A minibinder against PorP/SprF, edit by edit

The surface our binder covers is a stretch of beta strands bordered by loops and short helices, where aromatic and aliphatic side chains lie among charged ones. It belongs to PorP/SprF, a type IX secretion system membrane protein from Mucilaginibacter. All structures and binding effects here are computed, and only experiments could confirm them.

Here is the target: MTTFFRYITVINILILSSVHMQVNAQQFFSYTQYMNNLTPLNSAYSLLDKNASLSALLRKQWNGIKDGSPTTFIFNGNMPIESMNAAAGITVLNDQFFVEHLTEINGFFAKGIQLSDKQFLGVSINAGIRRYVANYSSLDPNDPVFRNDVRDNKPNVGFGIMLYSPDQYYFGVSVPELSIRDLGNASVQTADFFRNHYNFAAAYLFGKEEDDVRAKPAFLATHTKGVPFIADMSMSVYVRNTVGVGFNYRTNNEMAGILSVNSDLLKLGYSYQFGTASNNVGGRLGNASHEITLTYRFGSDLLKRSVL

And here is the starting binder, with 64 residues and three helices: MKEILRAKVMYSKQLPHDDRATWYVSREVFLNRLEELKDIDLSDEEVEELAKKMKEKVEKRLNS

A model of the two together, with the target as the first chain:
């Protein structure tokens, strides 16, 4: 026990030391509640729950623009394929900023491979389409700058890898988007397919299912080309695997409080994220972000949901 | 406000629209300037120059 607390203390000191590098990019990264649903970032996470589920997430960032504030909607439907130790499903992302929309629809397939009694290696692929829409004419159709709308489509392919132990831990790497912008020119073949967006995620769930109180530290690191490196560090505490209270720190000087209620049928989450630096763009704009998640689980045999 | 939105649209139309990195960087570059410039009256020439500078900043970050 004492040695374990020393590890946790050293890890926390190392994390705090590494976050002194200030990052000014506030609006860049996705949703807050990665610790409650990782499937949108790494589809191999869908292997952890043996029940089918539907998840929805709505995030709204305040930035001082009425009706133009960044809004994110994420949906994923996960279907287990028990005979193959696999899962399949759909992820939809819609990210909106004033009259511009970026929408992705992906199908995914994930396969679990048993490594030992309690350790599994999950691999996943996703493929789909990304659509950009800008309804500029809705701003002022008589202005030459706003007169013409934009619509673009592009295929998307990605993959994920995850080492996991049910109800205990996971860590994984994902590339949700490979760069395929220019297939007819050497730029795609000579480009770094993996430079656009990387995720690394890990969590460890302390305690046993029958314990009254369990703790879950979680970590997300994101690299996106053109954006400074961002890391998220959270701690969640669960009472009887039902009520969860958590905190998150993001290295762009954002913090969040997270509340969750978990049952075998439903999982509900709310988070409030805000900036902490006075000269940070997000802090100056009052960049509070609200995020609601809802997961509905179903099937003929509704198994107990892990809070991992 | 209308003038900074004109600059945003002008530079957004000159960027590839179909990947996440461009989406996020373009939005960030705009938001970083919004509070300073939303209430300033800009001439058409100043709007064009702002759009050019914002586009160059997006391209520099995406090619770094």

Each candidate is made from the best design so far, which we call the parent, and is compared with it.

We begin with E35→V in helix 2, and the predicted consequence for complex formation is no real difference. The glutamate rests against target L285, while valine only grazes target R284. That contact seems dispensable, and we keep the parent.

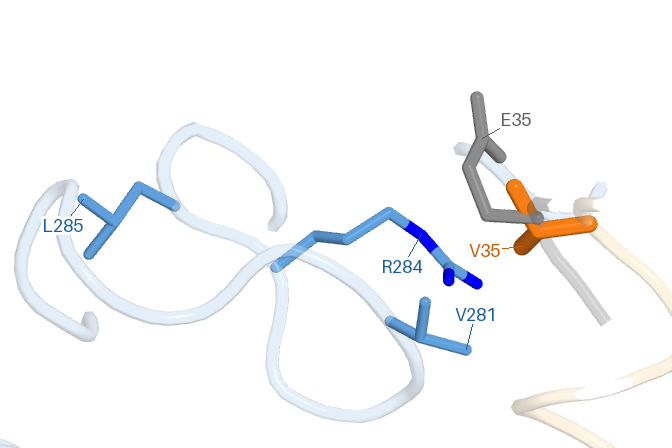
E35→V beside target V281, R284 and L285, with the old side chain gray, the new one orange and target residues blue. Here and below, any dashes link polar atoms that lie close in one sampled model; the discussion ignores those that don't recur across predictions.

For R20→K/R61→I, predicted affinity is essentially unaltered. In helix 2, lysine keeps the arginine's salt bridge to target E104 but loses the one to E177. In helix 3, isoleucine gives up a hydrogen bond to the backbone of target G226. Together, these losses appear tolerable.

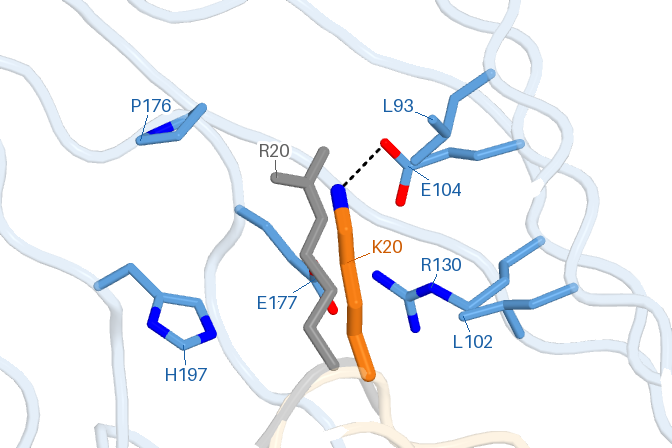
R20→K among target L102, E104, R130 and E177.

In this model, K13→Y/V25→P appears to leave the binder far worse at binding, with no reliable placement on the target. The parent's K13, in helix 1, lies against target Y136 and hydrogen-bonds to the backbone of V145 and N148. Binder V25 hardly meets the target, but proline there could distort helix 2. Either edit could be responsible.

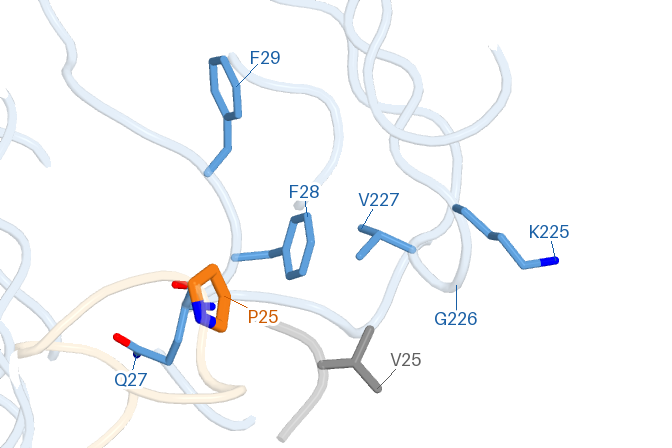
V25→P overlaid on the parent's pose, near target F28, G226 and V227.

In terms of predicted binding, W23→N/R27→K makes the binder far inferior to the parent. Both residues sit in helix 2. W23 spreads across target D95, F97, L102 and Y132, while R27 meets target P70 and F97 and forms a salt bridge with D95. The candidate has no trustworthy pose, so we can only infer that the smaller side chains leave this patch poorly covered.

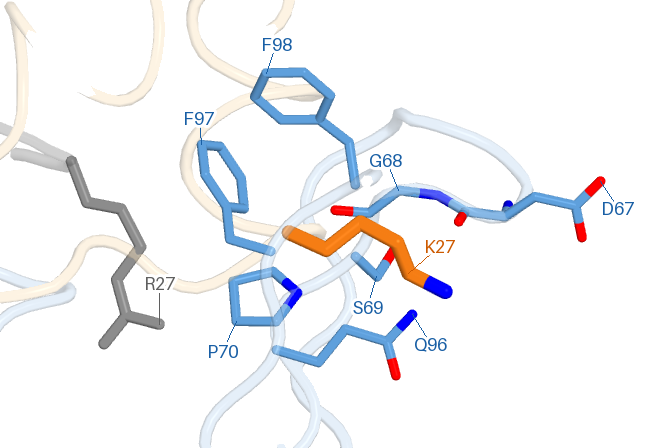
R27→K overlaid on the parent's pose, near target P70, Q96 and F97.

What happens to computed binding with Y24→F/N32→D is that it more or less stays put. Along helix 2, the ring at 24 trades target F28 for F29, and the new aspartate hydrogen-bonds to target Q26. The tyrosine hydroxyl looks unnecessary in this setting.

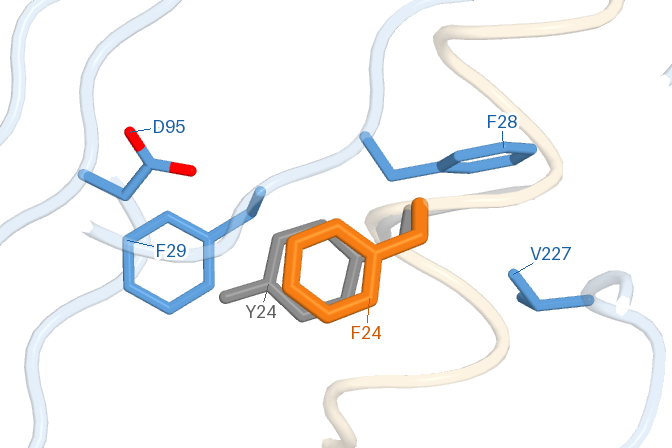
Y24→F beside target F28, F29 and D95.

Next comes L62→I in helix 3, with no appreciable consequence predicted for complex formation. Leucine just brushes target K225, and isoleucine is similarly loose near target R195, K225 and G226. Reshaping such a peripheral side chain probably changes little.

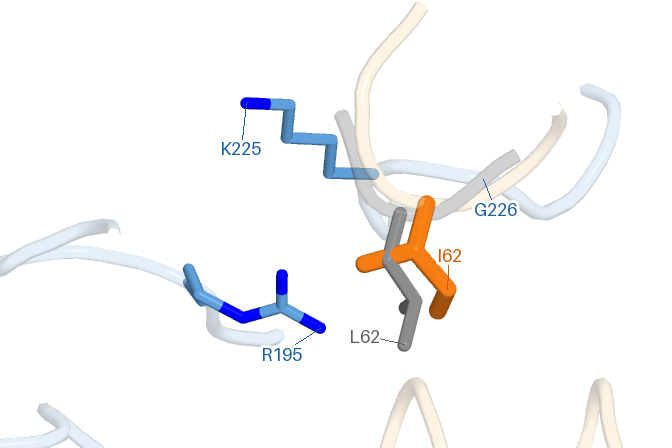
L62→I near target R195, K225 and G226.

With L31→E, modelled affinity is about unchanged. This helix 2 leucine touches target Q27, N63 and F97, and glutamate retains only F97. Binder R27 also loses its salt bridge to target D95. The contacts don't explain why these losses cost so little.

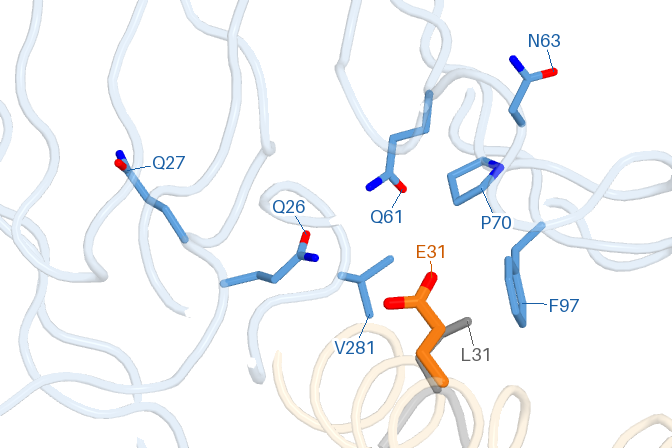
L31→E among target Q27, N63 and F97.

The pair Y24→E/R33→L leaves the binder much worse at binding in the model, and no dependable complex emerges. In the parent's helix 2, Y24 leans on target F28, while R33 has no lasting contact. Since phenylalanine is tolerated at 24, replacing the ring with a charge is a plausible cause, though R33→L may contribute.

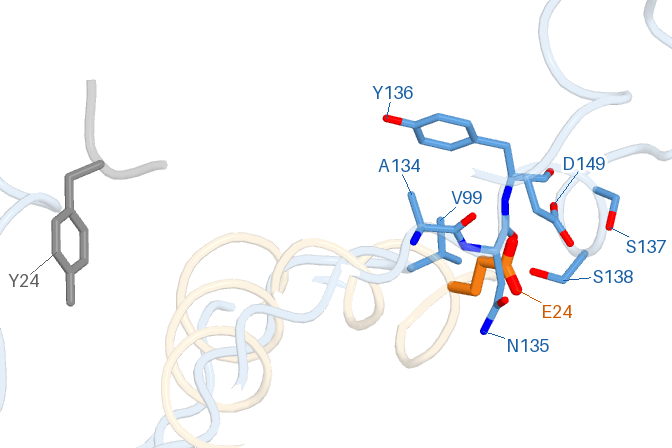
Y24→E overlaid on the parent's pose, with target V99, N135 and Y136 drawn.

As for V9→P, it is expected to make the binder far inferior to the parent. The valine nestles against target Y136, V145 and F146, and with proline no convincing bound arrangement is found. Proline lacks the backbone hydrogen that a helix needs, so it may disrupt both helix 1 and this hydrophobic contact.

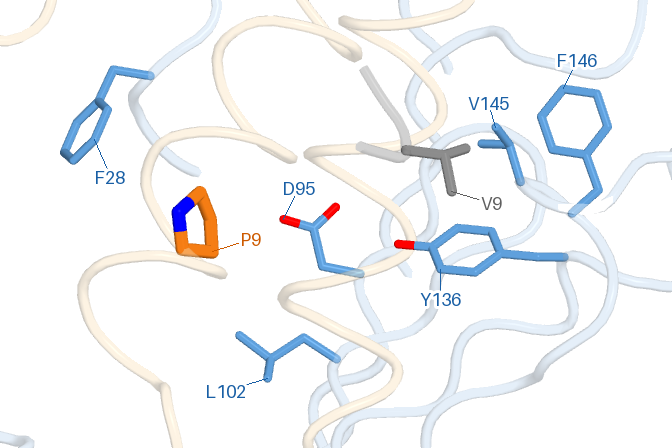
V9→P overlaid on the parent's pose, near target Y136, V145 and F146.

With K8→L/W23→V, predicted binding goes down. Leucine forfeits the salt bridge from helix 1 to target E100. Valine still reaches target L102 and Y132, but loses the tryptophan's hydrogen bond to D95 and its packing against F97 and neighboring residues. Lost bulk and lost charge pairing could both matter.

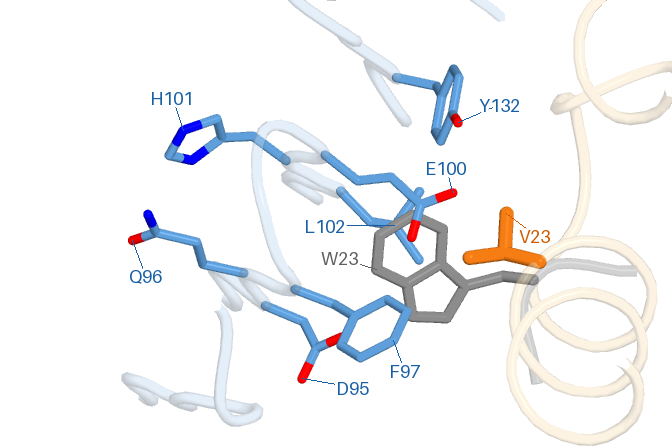
W23→V among target D95, F97, L102 and Y132.

Now take D19→Q/W23→K, whose computed consequence for complex formation is a large loss. The parent's D19, in the loop before helix 2, pairs with target R181, and glutamine removes that charge. Lysine at 23 puts a flexible, charged chain in place of a broad ring. That probably suits the patch poorly, but we have no credible pose to check.

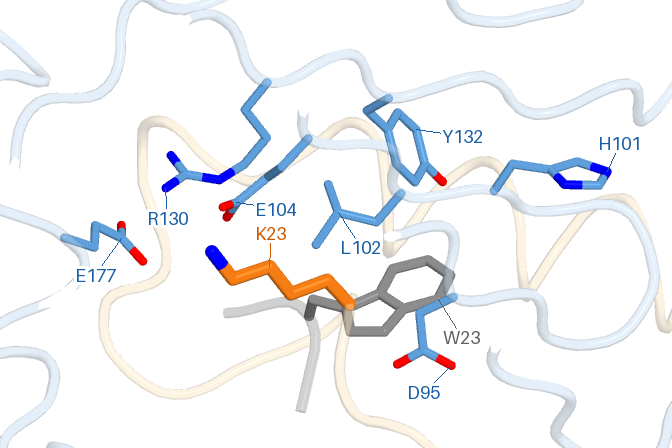
W23→K overlaid on the parent's pose, near target D95, L102 and Y132.

For R27→Y/L62→Y, predicted affinity is compromised. Tyrosine at 27 keeps contact with target F97 but loses P70, the D95 salt bridge and a hydrogen bond to the backbone of Q27. Tyrosine at 62 picks up target F193 and R195. The binder also shifts, its F30 and L34 leaving target F97 and I65, so the new contacts apparently fail to compensate for a loosened helix 2.

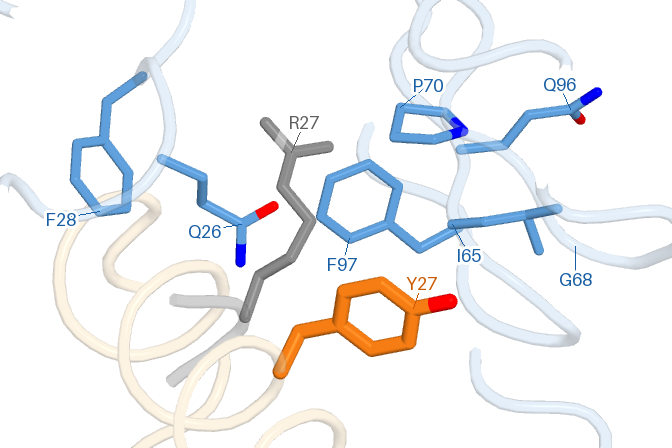
R27→Y beside target I65, P70 and F97.

In this model, L31→I appears to leave the binder better at binding. Where leucine meets target Q27, N63 and F97, isoleucine keeps F97 and reaches W62, I65, P70 and V281. Elsewhere, binder P16 gains target V188 and Q189. Since glutamate does about as well as leucine, we might infer that leucine underuses a hydrophobic cluster that isoleucine's branching fits. This candidate becomes the parent.

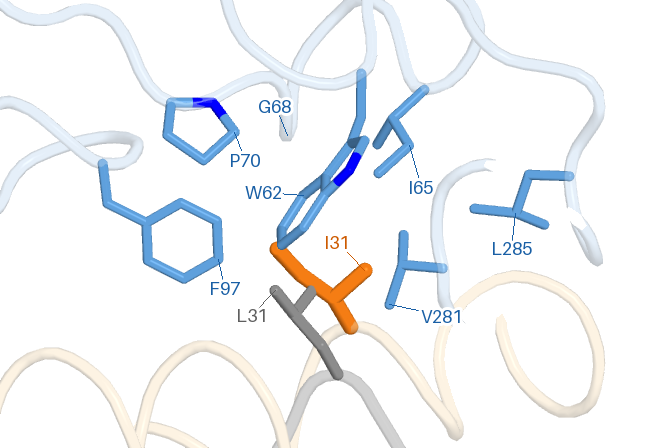
L31→I among target W62, I65, P70, F97 and V281.

In terms of predicted binding, K8→R/R20→T makes the binder superior to that new parent. Arginine at 8 preserves the salt bridge to target E100. Threonine at 20 gives up salt bridges to target E104 and E177, but hydrogen-bonds to E177 and H197, fits against L102 and R130, and removes a positive charge from beside R130. Binder S12 and D18 also gain hydrogen bonds to target Y136 and T190, respectively. We cannot divide the credit, and both edits are carried forward.

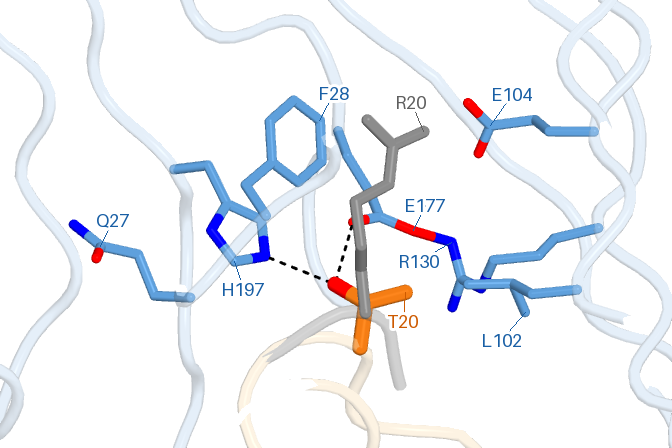
R20→T among target L102, R130, E177 and H197.

What happens to modelled binding with A21→S/W23→N is that it drops steeply. Position 21 in helix 2 only skims the target with either side chain. Asparagine at 23 scarcely reaches target L102, losing the tryptophan's packing against D95, F97 and Y132 and its hydrogen bond to E100. The binder shifts as well. The missing ring is the likelier cause, though it isn't tested alone.

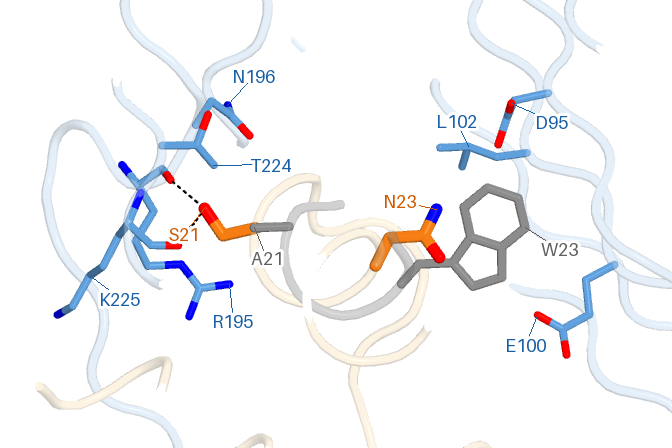
A21→S/W23→N with target D95, E100, L102, R195 and T224.

The best design overall therefore carries K8→R/R20→T/L31→I, and it is predicted to bind far better than the start, with a confidently modelled interface.

Its sequence is: MKEILRARVMYSKQLPHDDTATWYVSREVFINRLEELKDIDLSDEEVEELAKKMKEKVEKRLNS

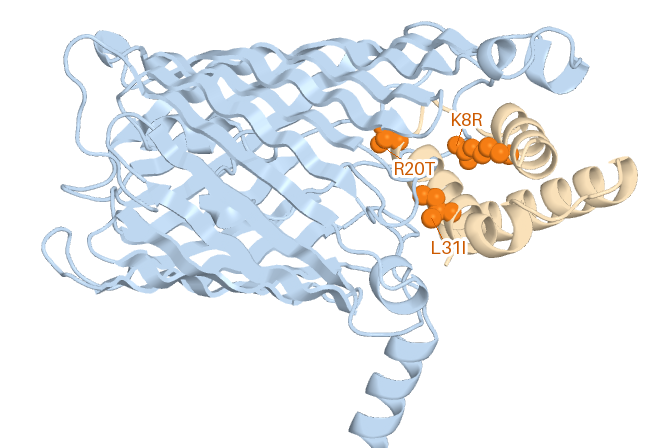
The whole final complex, with the target pale blue, the binder pale orange and the side chains of K8→R/R20→T/L31→I as orange spheres.

So what does this target want from a binder? Along helix 2, the predictions favor tryptophan at 23, covering target F97, L102 and Y132. Every candidate that replaces it fares worse, though always alongside another edit. They also favor an aromatic ring at 24 near target F28 and F29, arginine at 27 by target P70 and D95, and isoleucine at 31 against target W62, P70, F97 and V281, the only gain traced to a single edit.

In helix 1, they favor valine at 9 against target Y136, V145 and F146, and a positive side chain at 8 facing target E100, with arginine there doing well in combination with a small, polar threonine at 20. Binder positions 32, 35 and 61 seem more forgiving, as does 62 for a conservative swap. The predictions argue against prolines within the contacting helices, and against trading the central aromatic rings for small or charged side chains.